The target is ApaG, a protein from Pseudomonadota. Its binding site spans a set of beta strands and neighbouring loops, mixing hydrophobic, polar and charged side chains.

Target sequence: MDSFTTKTYSEITHAIRVSATPFFIDEESSHEQSQYLWAYQIRIENLSPHEVQLKRRHWEILDAYGHKQLIDGDGIIGQQPTIKPGDAIEYTSSAPLPTPSGVMQGYYVMVSNTGEELEVTIPAFSLDSPYQARIIN

Starting binder, a 68-residue helical miniprotein: MAQRVLNGILRLGMYEKLSPEQKKAFVKGLRAMRRALIRDAPPDEAAIMEEFRKYFSPEQLEAFMKAN

The two are predicted to dock like this:
Amino acid sequence: MDSFTTKTYSEITHAIRVSATPFFIDEESSHEQSQYLWAYQIRIENLSPHEVQLKRRHWEILDAYGHKQLIDGDGIIGQQPTIKPGDAIEYTSSAPLPTPSGVMQGYYVMVSNTGEELEVTIPAFSLDSPYQARIIN
Amino acid sequence: MAQRVLNGILRLGMYEKLSPEQKKAFVKGLRAMRRALIRDAPPDEAAIMEEFRKYFSPEQLEAFMKAN
Repeated sequence: MDSFTTKTYSEITHAIRVSATPFFIDEESSHEQSQYLWAYQIRIENLSPHEVQLKRRHWEILDAYGHKQLIDGDGIIGQQPTIKPGDAIEYTSSAPLPTPSGVMQGYYVMVSNTGEELEVTIPAFSLDSPYQARIIN
Repeated sequence: MAQRVLNGILRLGMYEKLSPEQKKAFVKGLRAMRRALIRDAPPDEAAIMEEFRKYFSPEQLEAFMKAN
């Protein structure tokens, strides 16, 4: 498969680091049918001195036509995990698009053990594939 | 359990090295995670793990889960 380099995107908000790593899944994509699938792995590291619990997530998924999908809900993959200071969690999910490229971004709502509600940014990351226009520069 | 297998496969860079049958099992797990996300409900971990056991050895699954 293609020469595209896997890239991890990262951002720190409220001493919580969110990292996203997308992977194009060519075997479940069809350029002829305009169906493209990515896996994405999320790592959430608690660099703060306080225990936090993930309560809600918000995703925005933008395709190359400029169409936006929104995903809102409780938790991640049916769970609202608690992350102790110095610990991290990871999870993997997927994103289907009708275009060979796109962008994902969003945020989590977490609550610290102090009772403070935190909006933790998910870094914007590119969904790239071998079928998109290449940048030659 | 199933999440740890998916995460391990990706973290170890193993997806492209999987057999076609193993890739299909991985994608079935991946789609189950998306369905769980959409439904705001936990995935059927036992069903996903049963699918993985058809195509991955116990030693492989242990290695993937430990990579977390």

All structures and binding effects here are computed, not measured. Each mutant makes one or more swaps in the baseline, meaning the best binder so far, and only predicted improvements are carried forward.

## Mutant 1

Is V27Y better, worse or the same for binding?

Prediction: Worse. In helix 2, tyrosine keeps valine's contact with target E28 and adds target L37, but binder R31 loses its salt bridge to that glutamate. The extra packing may not repay this loss.

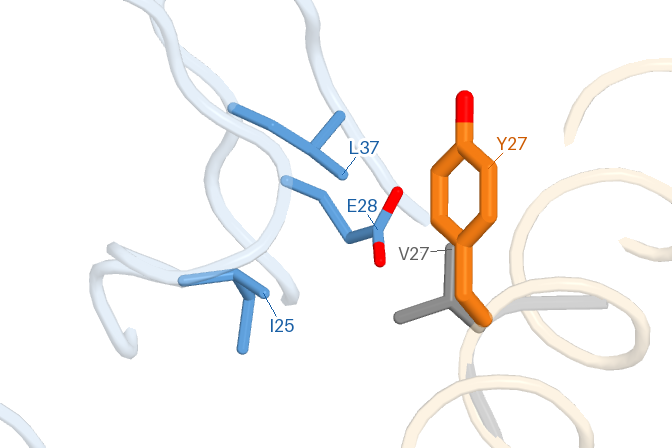
V27Y beside target I25, E28 and L37, with the old side chain gray, the new one orange and target residues blue. In every panel, a dashed line is a polar contact in that particular model; the text goes by what most predictions agree on, which may be fewer bonds.

## Mutant 2

Would L30H help or hurt the interaction?

Prediction: Hurt, badly. This helix 2 leucine rests against target A39, S93 and S94, and the mutant cannot be placed reliably. A polar ring probably suits this surface less well than an aliphatic chain.

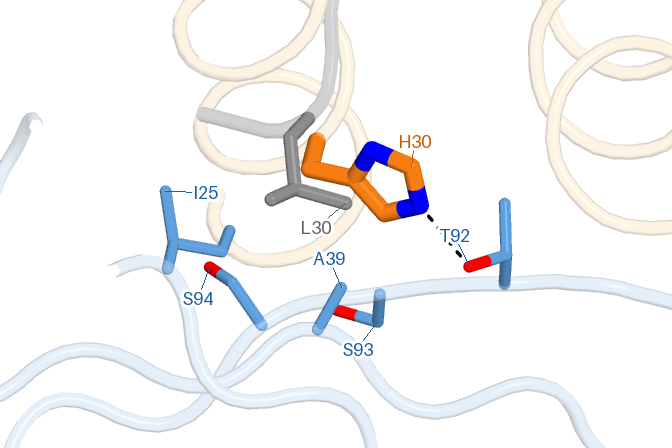
L30H beside target A39, S93 and S94.

## Mutant 3

Is Q3F worth making?

Prediction: Probably not; binding is expected to fall. In helix 1, glutamine lies against target Y91 and T92 and hydrogen-bonds to the latter's backbone. Phenylalanine's side chain cannot make that bond, and the mutant's position is uncertain.

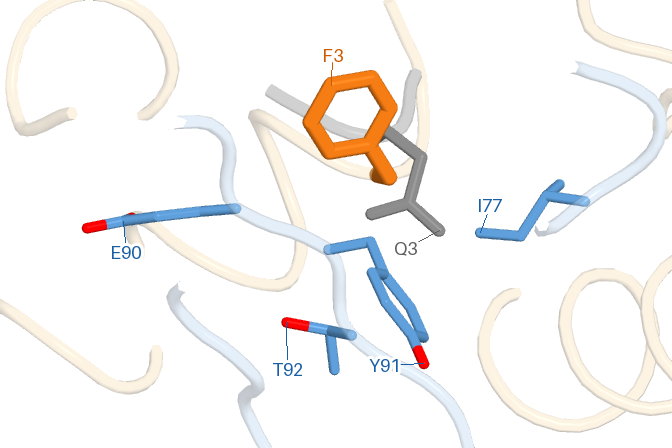
Q3F beside target Y91 and T92.

## Mutant 4

Does D40S improve on the baseline?

Prediction: Yes, modelled binding improves. This loop residue trades a salt bridge with target R57 for hydrogen bonds to that arginine and the backbone of target D74. A small neutral hydroxyl may sit more comfortably near an acidic residue. D40S joins the baseline.

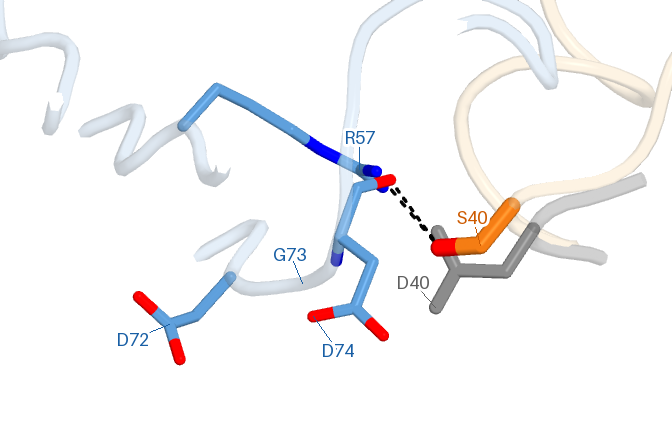
D40S beside target R57 and D74.

## Mutant 5

Would V27N bind less well than the baseline?

Prediction: Yes, less well. Asparagine touches target E28 as valine does. Elsewhere, target I77 loses binder M33 and P43 while gaining binder Q3, so the cost may lie in hydrophobic packing away from the swap.

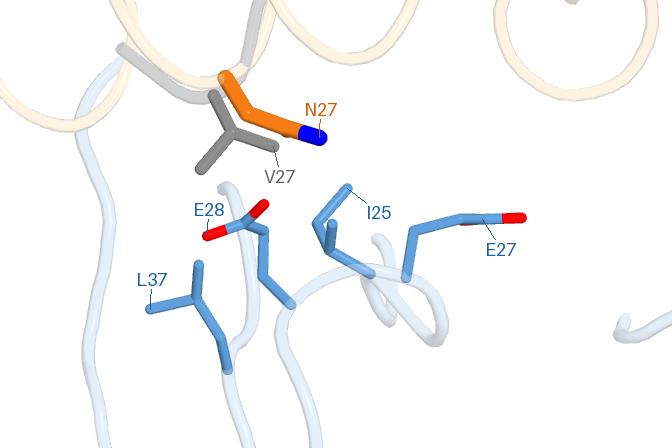
V27N beside target E27, E28 and L37.

## Mutant 6

Is L37D better, worse or level with the baseline?

Prediction: Better. In helix 2, leucine lies against target R57, I76 and I77. Aspartate gives up target I76 but adds a salt bridge to target R57 and hydrogen bonds to target S93 and the I77 backbone. It seems to satisfy polar groups that leucine only covers. L37D is kept.

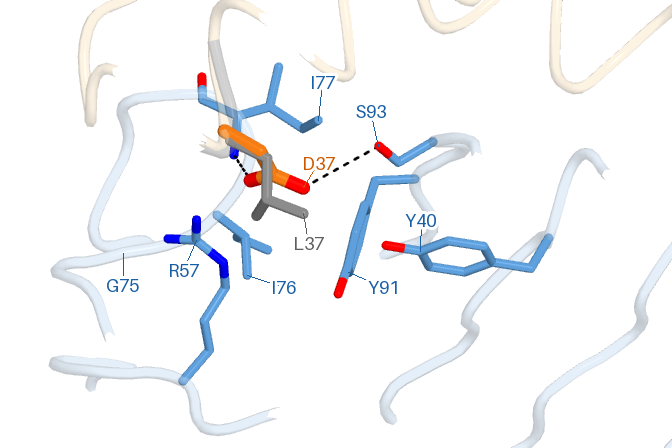
L37D beside target R57, I76, I77 and S93.

## Mutant 7

Would Q3H, L10F and R11T together help or hurt?

Prediction: Hurt, greatly. Along helix 1, histidine loses the bond to target T92's backbone and meets target I77 instead. Phenylalanine leaves target T92 and spreads across target T21, F23 and A39 to Q41. Threonine replaces a salt bridge to target E90 with a hydrogen bond to target Q41. No one swap can be blamed.

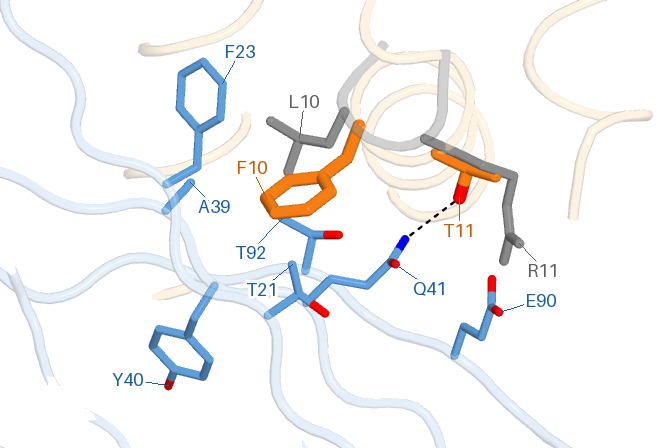
L10F and R11T beside target F23, Q41, E90 and T92.

## Mutant 8

Is combining Y15F, P20F and L30S worthwhile?

Prediction: Probably not; computed binding falls sharply, and no dependable arrangement emerges. Binder loop residue Y15 loses the hydroxyl available to target D26 and E27, while serine removes most of the bulk facing target I25, A39 and S94. Binder P20, in helix 2, only grazes target E27. The effects cannot be separated.

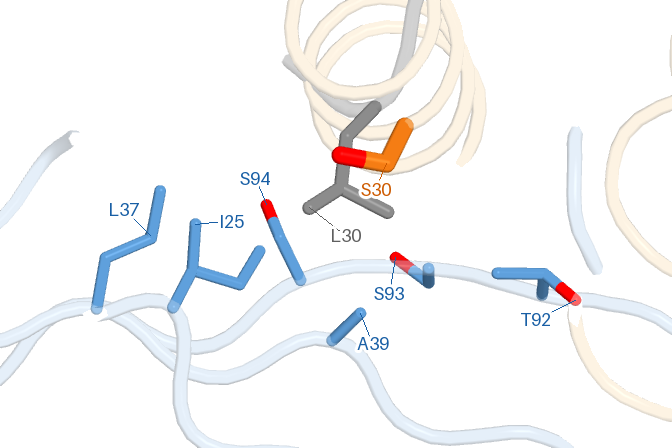
L30S beside target I25, A39 and S94.

## Mutant 9

With binder D37 in place, does V27N improve binding?

Prediction: No, it is on a par. Asparagine keeps target E28 but loses valine's contacts with target E27 and L37. Binder Y15 and K23 release target D26, and the tyrosine settles against target E27. The earlier penalty appears to depend on the surrounding design.

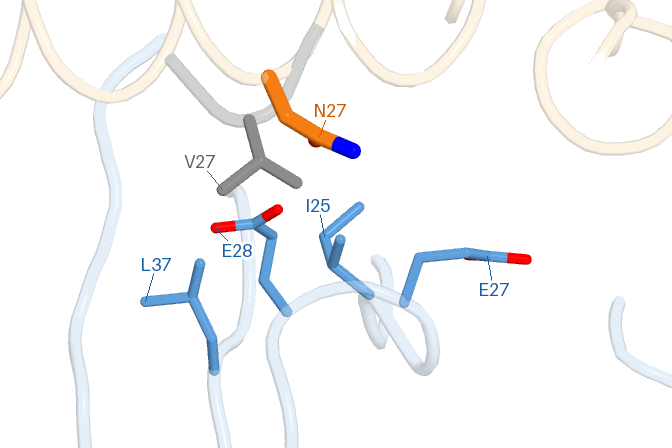
V27N beside target E27, E28 and L37.

## Mutant 10

Would V27N with A41H and E45D bind less well?

Prediction: No, it would bind better. Asparagine repeats the contact changes it makes alone. Binder loop position 41 skims target I77 and G78 before and after, and position 45, in helix 3, has no lasting contact either way. The contacts do not explain the gain. All three swaps enter the baseline.

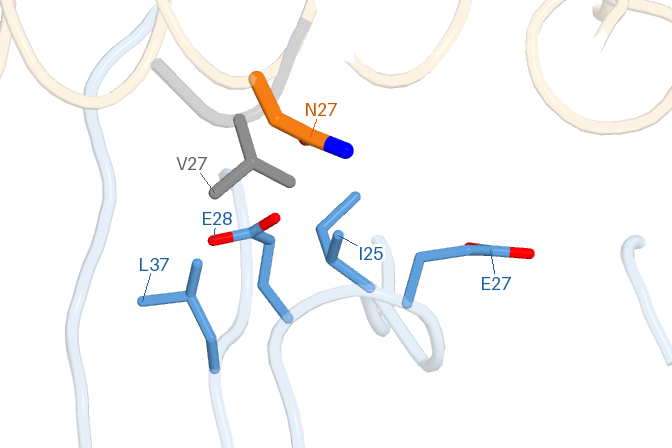
V27N beside target I25, E27, E28 and L37.

## Mutant 11

Is Y15N better, worse or the same?

Prediction: Far worse. Tyrosine covers target I25 and E27 and hydrogen-bonds to the glutamate, whereas asparagine holds no steady contact. The binder shifts, and its K23 loses a salt bridge to target E27. The long aromatic side chain probably anchors this loop.

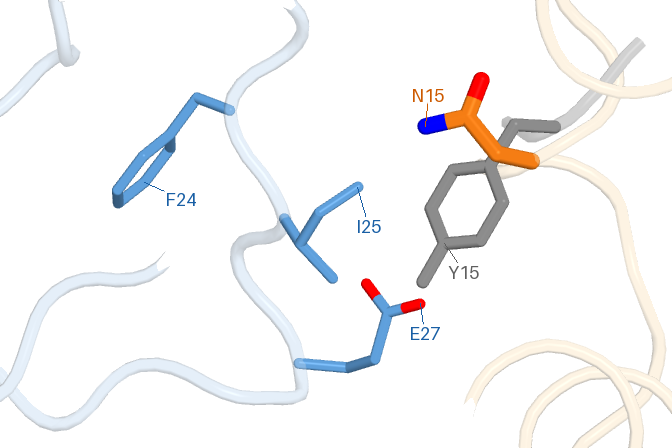
Y15N beside target F24, I25 and E27.

## Mutant 12

Would I38W help or hurt?

Prediction: Hurt. This helix 2 isoleucine hardly reaches target R57. Tryptophan finds target Q69 and I71, and hydrogen bonds appear elsewhere, but binder L30, A36 and D37 each lose some packing. The large ring may unseat the helix.

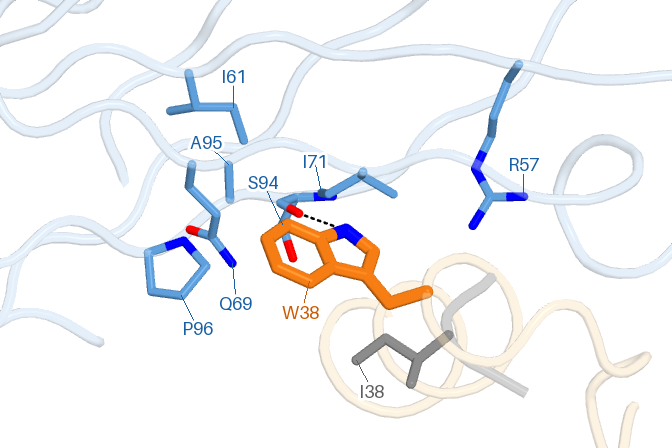
I38W beside target R57, Q69 and I71.

## Mutant 13

Are R11L, L30K and R34K worth making together?

Prediction: Probably not; a large drop is expected, and the complex has no trustworthy geometry. Leucine cannot keep arginine's salt bridge to target E90, L30K puts charge where leucine meets target A39, and R34K alters the helix 2 side chain lying on target P96. Any of these could contribute.

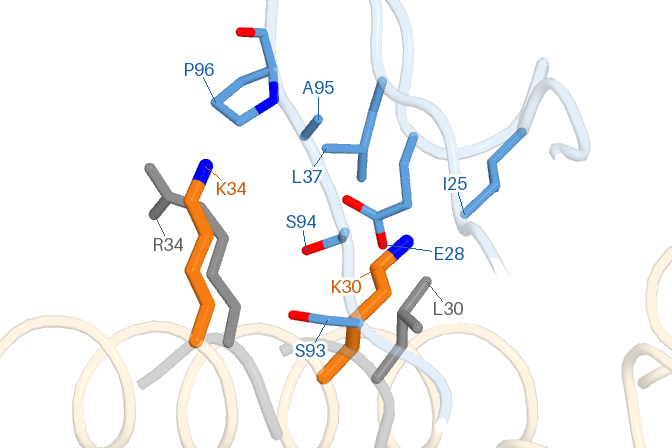
L30K and R34K beside target S93, S94 and P96.

## Mutant 14

Do D37L, S40R and P42G together improve binding?

Prediction: No, it declines steeply, and the binder's placement is unresolved. The swaps remove the carboxylate near target S93, the hydroxyl near target D74 and the loop proline against target G78. Arginine may also repel target R57, and glycine may loosen the loop.

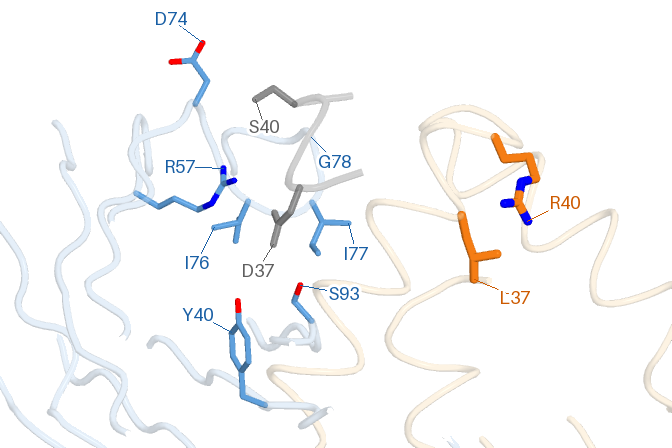
D37L and S40R, laid onto the earlier design's pose, beside target R57, D74, I77 and S93.

## Mutant 15

Would N7H bind less well than the baseline?

Prediction: Yes, far less well. From helix 1, asparagine's side chain hydrogen-bonds to target Q41, T92 and the E90 backbone. Histidine bonds to target E90 and T92, but loses the E90 backbone bond, one bond to Q41 and contact with Y91. The compact amide seems to fit these strands more precisely.

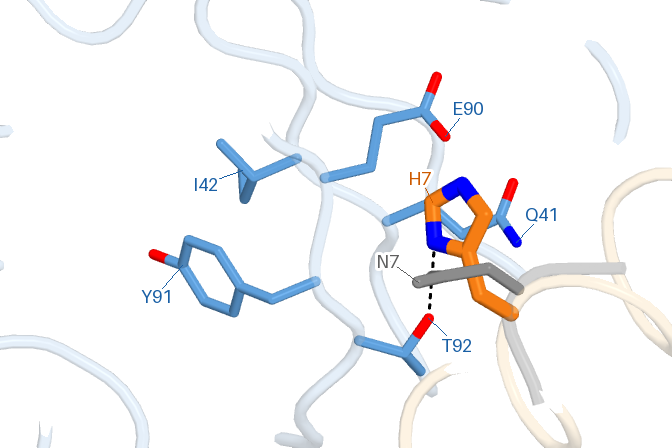
N7H beside target Q41, E90, Y91 and T92.

## Mutant 16

Is D37W better, worse or level with the baseline?

Prediction: Much worse. Tryptophan adds packing against target W59 and I71 but gives up the hydrogen bonds to target S93 and the I77 backbone. As with leucine, hydrophobic contact appears a poor substitute for polar partners here.

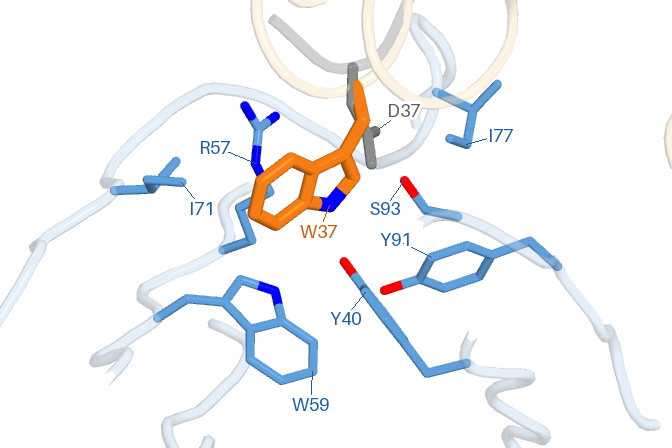
D37W beside target W59, I71, I77 and S93.

## Mutant 17

Would H41A help or hurt?

Prediction: Neither, really. Both residues only brush target I77 and G78, which suggests that mutant 10's gain does not require histidine. The baseline keeps H41.

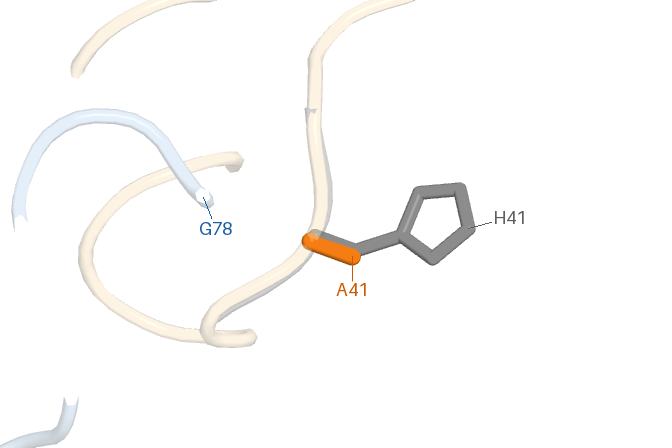
H41A beside target G78.

## Mutant 18

Is P42E worth making?

Prediction: Probably not; modelled binding weakens. Glutamate keeps proline's contact with target G78 and adds target Q79, but binder N7, L30 and A36 each lose a contact. Proline's rigidity may help position the binder.

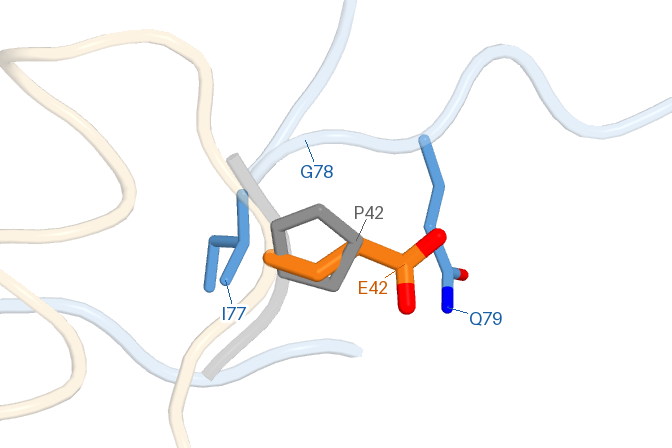
P42E beside target I77, G78 and Q79.

## Mutant 19

Does L10Y improve on the baseline?

Prediction: No, computed binding falls a long way. Leucine sits against target F23 and T92. Tyrosine packs more widely and hydrogen-bonds to the backbones of target T21, F23 and A39, yet binder Q3 and N7 lose packing and binder D37 loses its bond to target S93. The ring may be too large to leave the rest undisturbed.

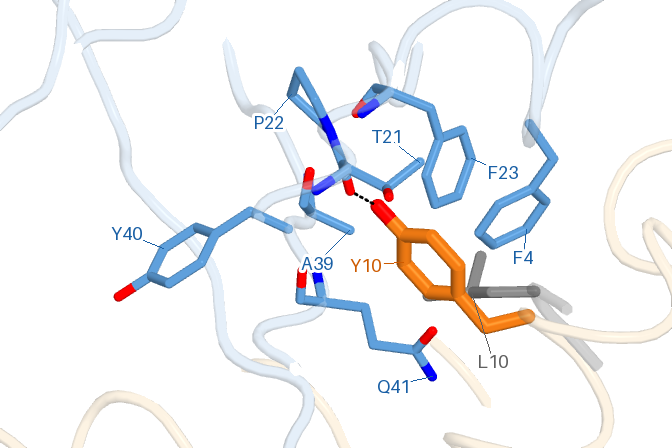
L10Y beside target T21, F23 and A39.

## What the target wants

The best design is mutant 10, carrying V27N, L37D, D40S, A41H and E45D. It is predicted to bind far better than the start, with a confidently modelled interface.

Final sequence: MAQRVLNGILRLGMYEKLSPEQKKAFNKGLRAMRRADIRSHPPDDAAIMEEFRKYFSPEQLEAFMKAN

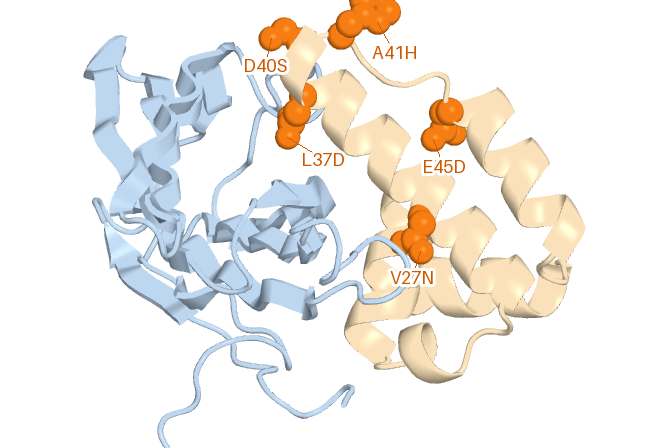
The final complex, with the target pale blue, the binder pale orange and side chains that differ from the start as orange spheres.

The predictions favor compact polar side chains where the target offers hydrogen bonds: binder D37 by target R57, I77 and S93, binder S40 by target D74, and the amides of binder Q3 and N7 along the strand bearing target T92. They also favor keeping binder L10 and L30 as aliphatic packing residues, Y15 as an aromatic anchor and P42 as a rigid loop residue. Binder position 41 accepts alanine or histidine, while asparagine at 27 depends on context.

They disfavor the large rings tried at binder positions 3, 10, 27, 37 and 38, histidine at 7 or 30, asparagine at 15 and glutamate at 42. On this surface, added contact tends to lower predicted binding when it costs existing hydrogen bonds or packing.